# Reading a nanobody interface on CsgE

The target is CsgE, a curli assembly and transport protein from Pseudomonas citronellolis: MNPALALLLCLLLLTPASGRAGEEDELNGFIVDDTISHIGHDFYRFFSERLRDSSRLDFNLVVRERPSARWGSLVWVEFQQRVLYREFLAPNTAELKTVAYAAADRVAQAVVRQRLENLLQDTTDIERDEL

The starting binder is a nanobody: QVQLVETGGGLVQPGGSLRLSCTASGFTFRLSAVTWYRQAPGKQRELVAVILPASDKTNYTDSVRGRFTISRDNTKNMVYLQMNSLKPEDTAVYYCNVPSYDSWGQGTQVTVSS

Co-folded model of the target and the binder:
């Protein structure tokens, strides 16, 4: 009766070692896929491919989507809770690779600008962040 | 630098027609969605029509479907909104918008009144 319970407890103790992968991804910078539809996932894959190829990716991004049958999928990219890019996409967007590559290049430039702005804000006016 | 300029607004009687134009510059026009929004006095801005990137796919809010047509000319970097069978409830400032650049025009007034 109790031997099966003891075996289950031992198996649970042997499995906790795999949780570190998510933290290593965060330390190296990564792009979260929070998309829903096929076009959103395809955009994410092309966007991520380009961004990793063209930058050091020492920052974190989130790619989000709100599907709409009427308007197409609204896809957007967030950096530190700021929207740096958004676009409406049809489910079968032609040249999606070209669209996503252009988006990645623009987001990379926007991240550089935002980091510089944040640095200048942090060094010049800490007391004025409310006003 | 992205710039959008709306033209073609005016005063028209109910049942009349207007064609709005949006001239765009400073970006890769065909790879970007273009939208028309409108804002009536005292109301929130509402999405009216979309033309999707790298395609000729369009869609509309229900109140204008069958009466309004969005189109674009990628060689001229222009977007159009053909508005037919206009009603008093279509009275608003109309804006073109390019979501990917978070860019807006200054708007053009459409007034449908007898």

The site on CsgE comprises a strand (Tyr85 to Leu89), two loops (Arg70 to Gly72 and Ala90 to Glu95) and the helical residues Thr98, Val99, Ala102 and Arg106. Every structure and binding effect here is computed, and none is measured.

Nanobody numbering is sequential rather than Kabat. Edits are always to the binder, and each variant is compared with the parent sequence, the best design so far.

## Along the target strand

Problem: Binder Ala33 and Thr35 rest against target Phe88, Ala33 also hydrogen-bonds through its backbone to target Glu87, and binder Tyr101 lies against target Arg106. True or false: changing alanine 33 to threonine, threonine 35 to tryptophan and tyrosine 101 to glycine weakens predicted binding.

Solution: True, it becomes much weaker, and no reliable pose emerges. Crowding near Phe88 or losing the aromatic ring could be responsible. The starting design remains the parent sequence.

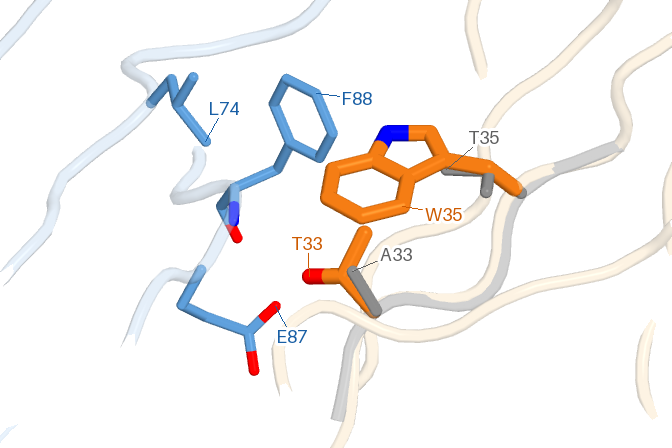
Alanine 33 to threonine and threonine 35 to tryptophan, overlaid on the parent pose near target Glu87 and Phe88, with old side chains gray, new ones orange and target residues blue. These views use one predicted model apiece and draw its polar contacts as dashes; the discussion ignores those that don't recur across predictions.

Problem: Binder Ser32 grazes target Glu87, Lys57 hydrogen-bonds to target Asn92, and Pro99 meets target Phe88. Do serine 32 to asparagine, lysine 57 to serine and proline 99 to asparagine make a weaker or stronger partner?

Solution: Weaker, the prediction suggests. Binder Asn99 touches target Arg86 and Phe88, but Asn32 makes only glancing contacts. Ser57, probably too short, loses the hydrogen bond.

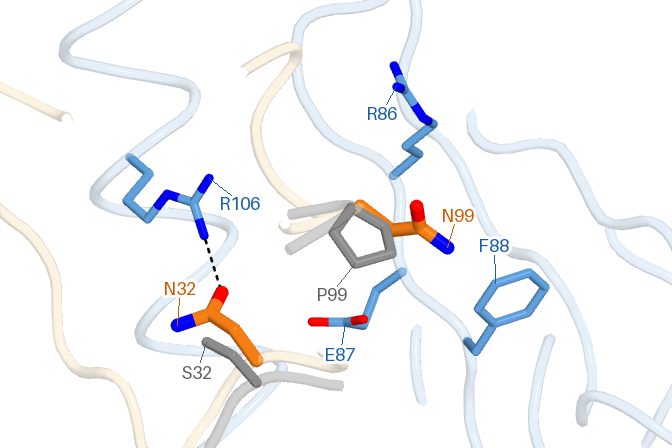
Proline 99 to asparagine and serine 32 to asparagine beside target Arg86, Glu87, Phe88 and Arg106.

## CDR2 and the target loops

Problem: Binder Ser55 has no lasting contact with CsgE. Does changing serine 55 to aspartate weaken or strengthen the association?

Solution: It strengthens the predicted association, and the edit enters the parent sequence. Asp55 only brushes target Asn92, Thr93 and Ala94, while binder Pro53 leaves target Phe88. These contacts do not explain the gain.

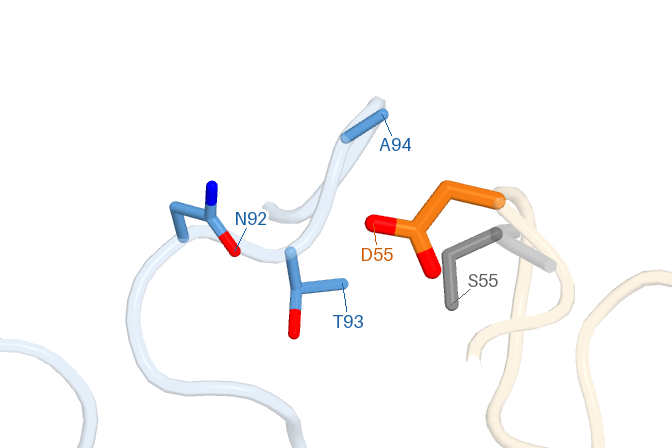
Serine 55 to aspartate beside target Asn92, Thr93 and Ala94.

Problem: Binder Ser32 skims target Glu87, Val50 leans on target Trp71, and Leu52 covers target Phe88 and Ala90. True or false: changing serine 32 to lysine, valine 50 to glycine and leucine 52 to glycine weakens predicted binding.

Solution: True, by a wide margin, with no dependable pose. The glycines plausibly strip away surface that the target's aromatic rings need, though the lysine may contribute.

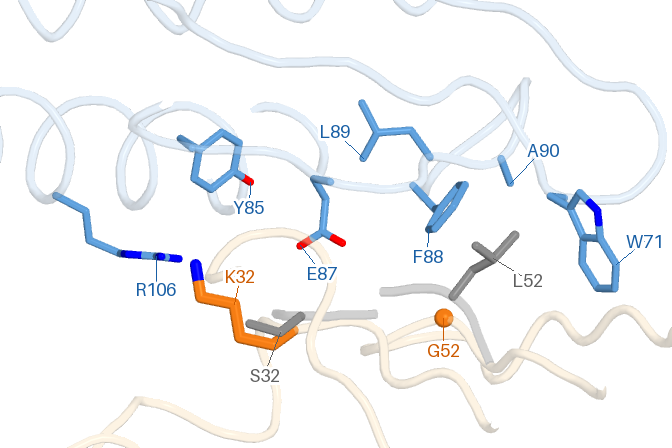
Leucine 52 to glycine and serine 32 to lysine, overlaid on the parent pose near target Trp71, Glu87, Phe88 and Ala90.

Problem: Binder Ala33 contacts target Glu87 and Phe88, Val50 meets target Trp71, and Pro53 sits against Glu87. Do alanine 33 to histidine, valine 50 to leucine and proline 53 to arginine give a weaker or stronger partner?

Solution: Far weaker in the model, which cannot place the binder convincingly. All three side chains grow, so crowding is plausible, but no single edit can be blamed.

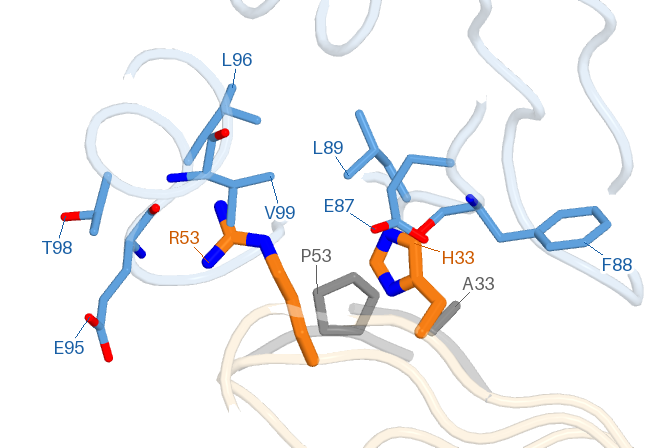
Proline 53 to arginine and alanine 33 to histidine, overlaid on the parent pose near target Glu87, Phe88 and Val99.

Problem: Binder Asp55 and Lys57 now lightly touch the target loop around Asn92. Binder Ser100 lies against target Tyr85 and hydrogen-bonds with target Arg86 and Arg106. Do aspartate 55 to tryptophan, lysine 57 to valine and serine 100 to aspartate weaken or strengthen the association?

Solution: They greatly weaken the computed association and leave the pose uncertain. Two hydrophobic groups facing a largely polar loop may fit badly, as may a new charge near target Glu87.

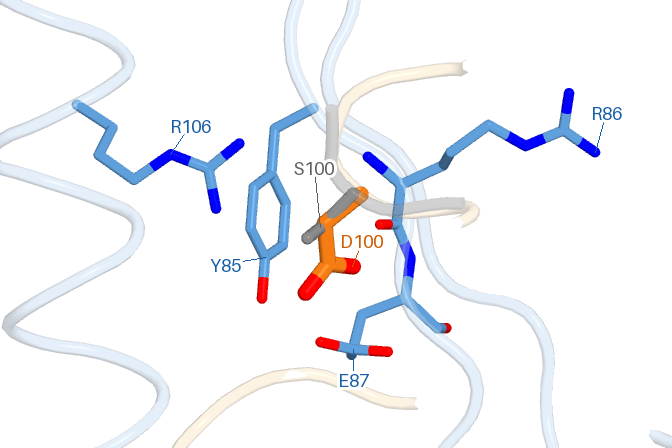
Serine 100 to aspartate, overlaid on the parent pose near target Tyr85, Arg86, Glu87 and Arg106.

## Glu95 and the helical edge

Problem: Binder Arg30 forms a salt bridge with target Glu95, Thr35 touches target Phe88, and Asp55 grazes target Asn92 to Ala94. True or false: changing arginine 30 to tyrosine, threonine 35 to leucine and aspartate 55 to threonine weakens predicted binding.

Solution: True, it becomes weaker. Leu35 keeps the Phe88 contact, but Thr55 brushes only Asn92, and neutral Tyr30 scarcely reaches Glu95. The lost charge pair is a likely contributor.

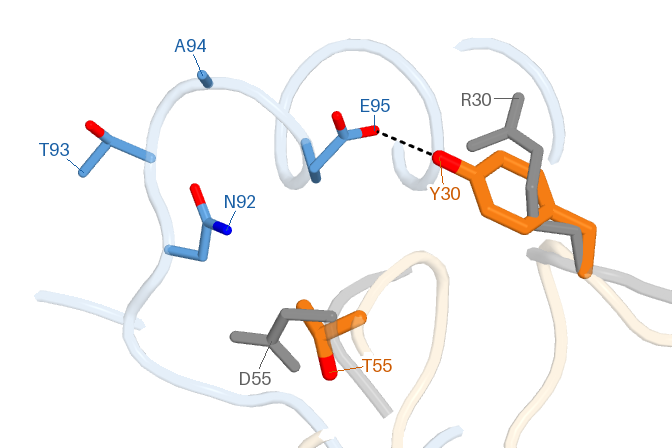
Aspartate 55 to threonine and arginine 30 to tyrosine beside target Asn92, Thr93, Ala94 and Glu95.

Problem: Binder Leu31 nestles against target Thr98 and Val99, Val50 against target Trp71, and Ser100 among target Tyr85, Arg86 and Arg106. Do leucine 31 to tyrosine, valine 50 to methionine and serine 100 to tyrosine yield a weaker or stronger partner?

Solution: Much weaker, as predicted, and without a trustworthy pose. Large rings may not fit where leucine and serine sit, although the three edits cannot be separated.

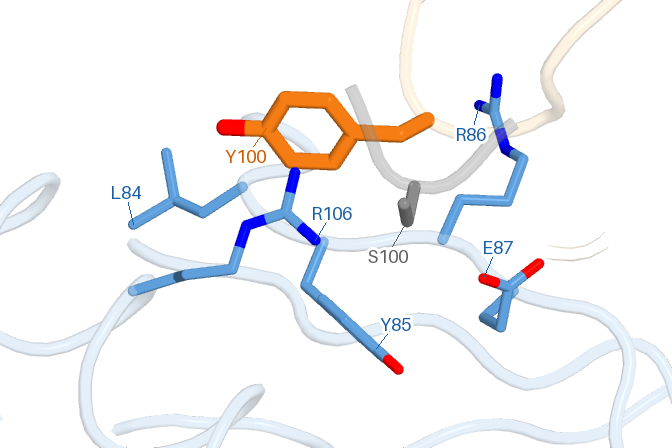
Serine 100 to tyrosine beside target Tyr85, Arg86, Glu87 and Arg106.

Problem: Binder Ala54 rests on target Ala94. Does changing alanine 54 to glycine weaken or strengthen the association?

Solution: It weakens the modelled association. Gly54 holds no stable contact, and binder Ser100 loses a hydrogen bond to target Arg106. The methyl group probably supplies useful packing and may steady CDR2.

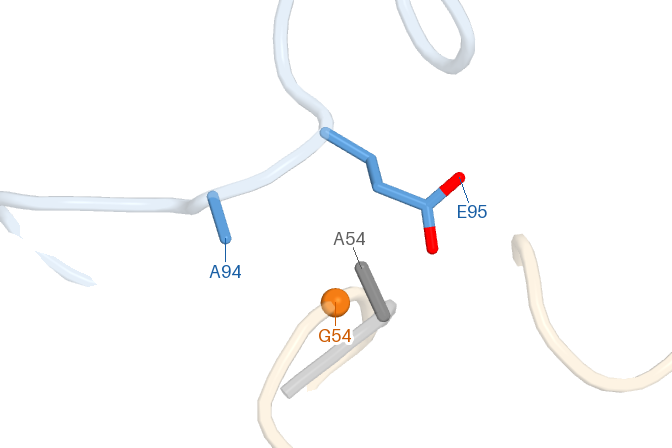
Alanine 54 to glycine beside target Ala94 and Glu95.

Problem: Binder Arg30 pairs with target Glu95. True or false: changing arginine 30 to lysine weakens predicted binding.

Solution: True, it becomes weaker. Lys30 keeps the salt bridge, so the contacts offer no explanation. In this setting, arginine's broader charged group may pair better.

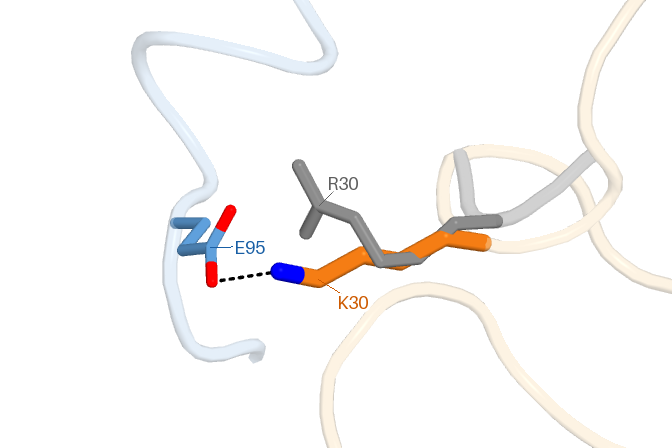
Arginine 30 to lysine beside target Glu95.

## Around Phe88 and Trp71

Problem: Binder Leu52 covers target Phe88 and Ala90, Asp55 skims the target's Asn92 loop, and Ser100 hydrogen-bonds with target Arg86 and Arg106. Do leucine 52 to phenylalanine, aspartate 55 to threonine and serine 100 to glutamate make a weaker or stronger partner?

Solution: Far weaker, by prediction. Phe52 adds contacts with target Trp71 and Leu89, but Thr55 disengages. Glu100 gains a salt bridge to Arg106, yet loses serine's hydrogen bonds and approaches the negative target Glu87. Those costs may outweigh the additions.

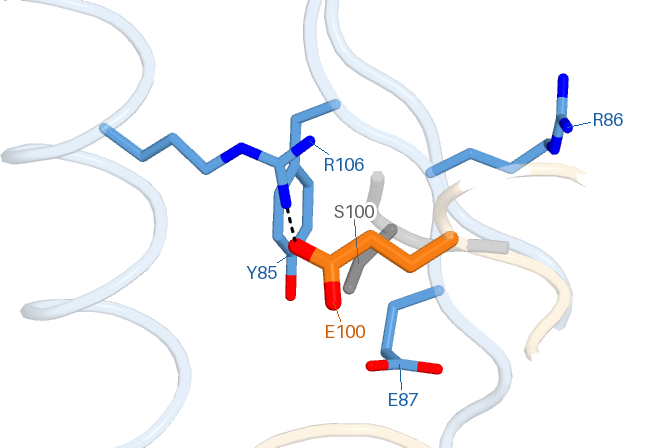
Serine 100 to glutamate beside target Tyr85, Arg86, Glu87 and Arg106.

Problem: Binder Ala33 touches target Phe88, and its backbone hydrogen-bonds to target Glu87. Does changing alanine 33 to phenylalanine weaken or strengthen the association?

Solution: It sharply weakens the predicted association, and no credible pose remains. This edit comes alone, which suggests that a backbone held so close to the strand leaves no room for a ring.

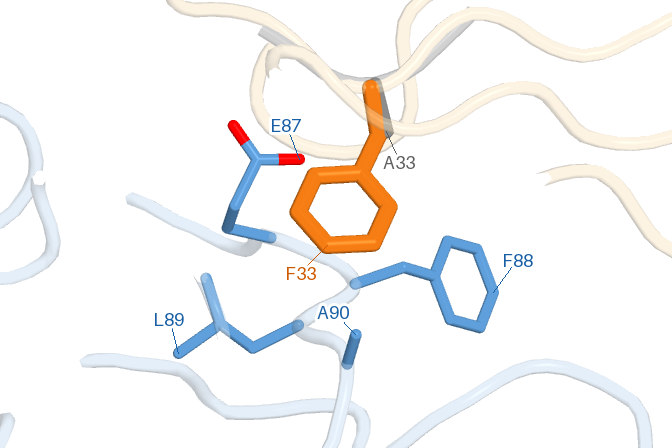
Alanine 33 to phenylalanine, overlaid on the parent pose near target Glu87, Phe88, Leu89 and Ala90.

Problem: Binder Ser32 grazes target Glu87, Val50 touches target Trp71, and Leu52 meets target Phe88 and Ala90. True or false: changing serine 32 to histidine, valine 50 to arginine and leucine 52 to tyrosine weakens predicted binding.

Solution: False, it becomes stronger, and all three edits join the parent sequence. His32 hydrogen-bonds to Glu87. Arg50 and Tyr52 both hydrogen-bond to the Trp71 backbone and lie against Trp71 and Phe88, with Tyr52 also covering target Leu89 and Ala90. Binder Thr35 and Thr61 lose contacts. Long side chains with polar tips seem to suit aromatic rings beside exposed backbone, though the credit belongs to the set.

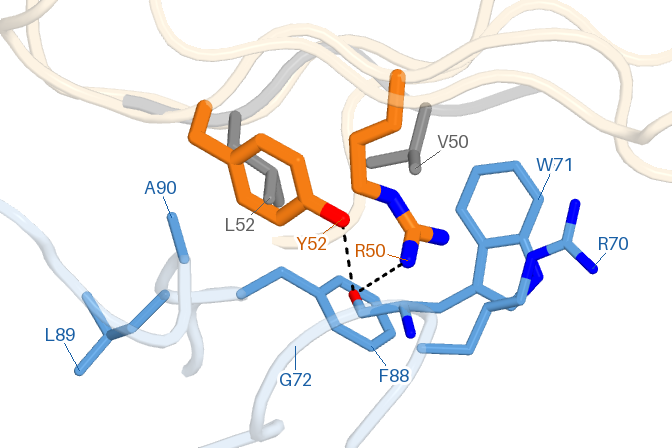
Leucine 52 to tyrosine and valine 50 to arginine beside target Trp71, Phe88, Leu89 and Ala90.

## CDR1 and its neighbours

Problem: Binder Phe29 and Val34 make no persistent target contact, while Arg30 pairs with target Glu95. Do phenylalanine 29 to valine, arginine 30 to lysine and valine 34 to methionine give a weaker or stronger partner?

Solution: Stronger, the model indicates, and all three edits are kept. Val29 and Met34 stay off the target, and Lys30 retains the salt bridge. Binder Asp55 settles against target Thr93 and Ala94, despite nearing the like charge of Glu95. Since lysine alone does worse in an earlier parent sequence, the other edits may help indirectly by reshaping the loops.

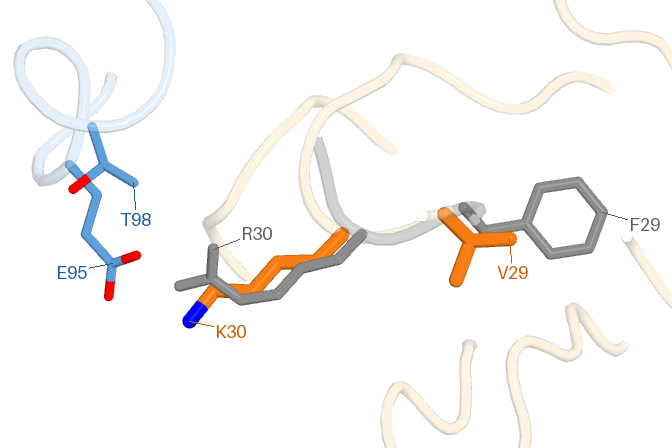
Arginine 30 to lysine and phenylalanine 29 to valine near target Glu95 and Thr98.

Problem: Binder Ala33 keeps its backbone hydrogen bond to target Glu87. Does changing alanine 33 to lysine weaken or strengthen the association?

Solution: It severely weakens the computed association, with no convincing pose. A nearby opposite charge apparently cannot make up for lack of space, consistent with threonine, histidine and phenylalanine here.

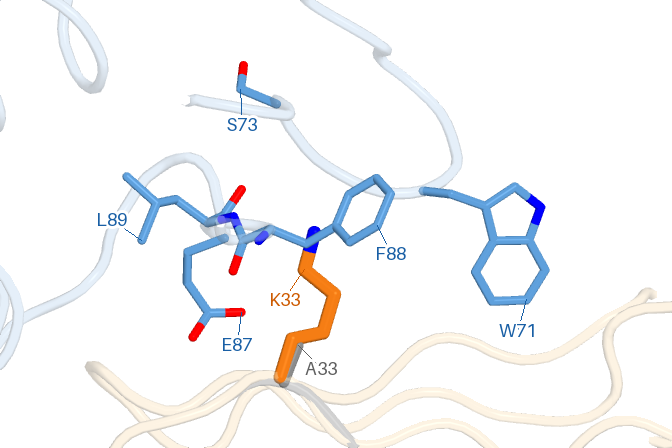
Alanine 33 to lysine, overlaid on the parent pose near target Trp71, Glu87 and Phe88.

Problem: Binder Leu31 now touches target Ala102, and Pro53 meets target Glu87 and Val99. Binder Asn59 contacts target Trp71 and hydrogen-bonds to the backbone of target Arg70. True or false: changing leucine 31 to phenylalanine, proline 53 to tyrosine and asparagine 59 to serine weakens predicted binding.

Solution: True, it becomes much weaker. Ser59 preserves both contacts, but Phe31 leaves Ala102, Tyr53 loses Glu87, and the salt bridge from binder Lys30 to target Glu95 breaks. The two rings may displace the loops.

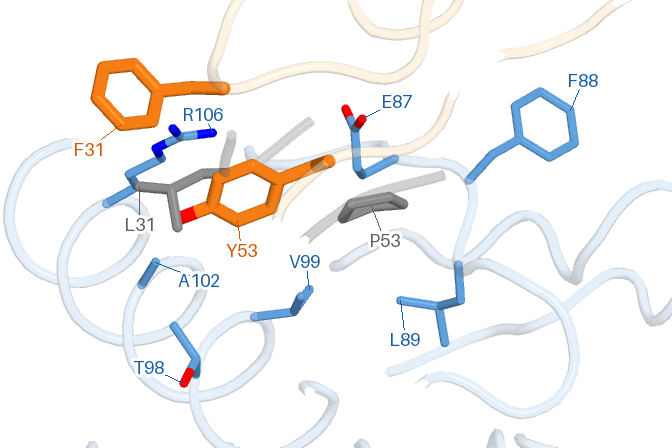
Proline 53 to tyrosine and leucine 31 to phenylalanine near target Glu87, Val99, Ala102 and Arg106.

## What CsgE asks of a binder

The best design carries Val29, Lys30, His32, Met34, Arg50, Tyr52 and Asp55, and is predicted to bind far better than the start: QVQLVETGGGLVQPGGSLRLSCTASGFTVKLHAMTWYRQAPGKQRELVARIYPADDKTNYTDSVRGRFTISRDNTKNMVYLQMNSLKPEDTAVYYCNVPSYDSWGQGTQVTVSS

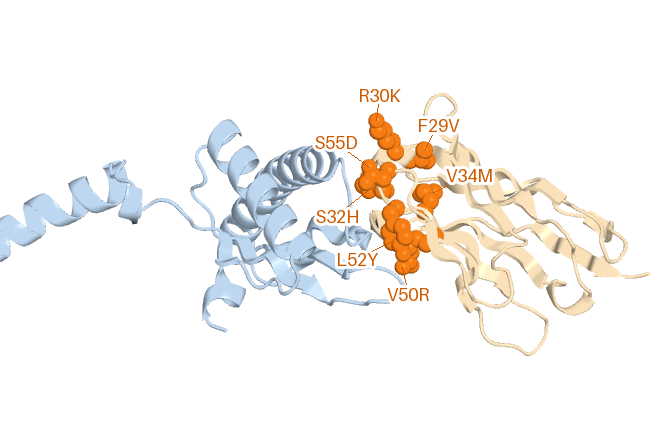
The final complex, with the target pale blue, the binder pale orange and side chains that differ from the start as orange spheres.

The predictions favor long or aromatic side chains with hydrogen-bonding tips at binder positions 50 and 52, over target Trp71 and Phe88. Along the target strand, they favor a hydrogen-bonding histidine at binder position 32, alanine at 33 and a small, neutral serine at 100. Toward the target's Ala90 to Glu95 loop, they favor binder Ala54, Asp55 and Lys57.

The modelled interface also retains three salt bridges: binder Lys30 to target Glu95, binder Asp62 to target Arg70, and binder Asp102 to target Arg86. Binder Tyr101 lies against target Arg106.

The clearest things to avoid are a larger side chain at binder position 33 and glycine at 54. Rings at 31 or 53, bulk or negative charge at 100, and glycines at 50 and 52 also fare poorly in the predictions, though only in combination with other edits.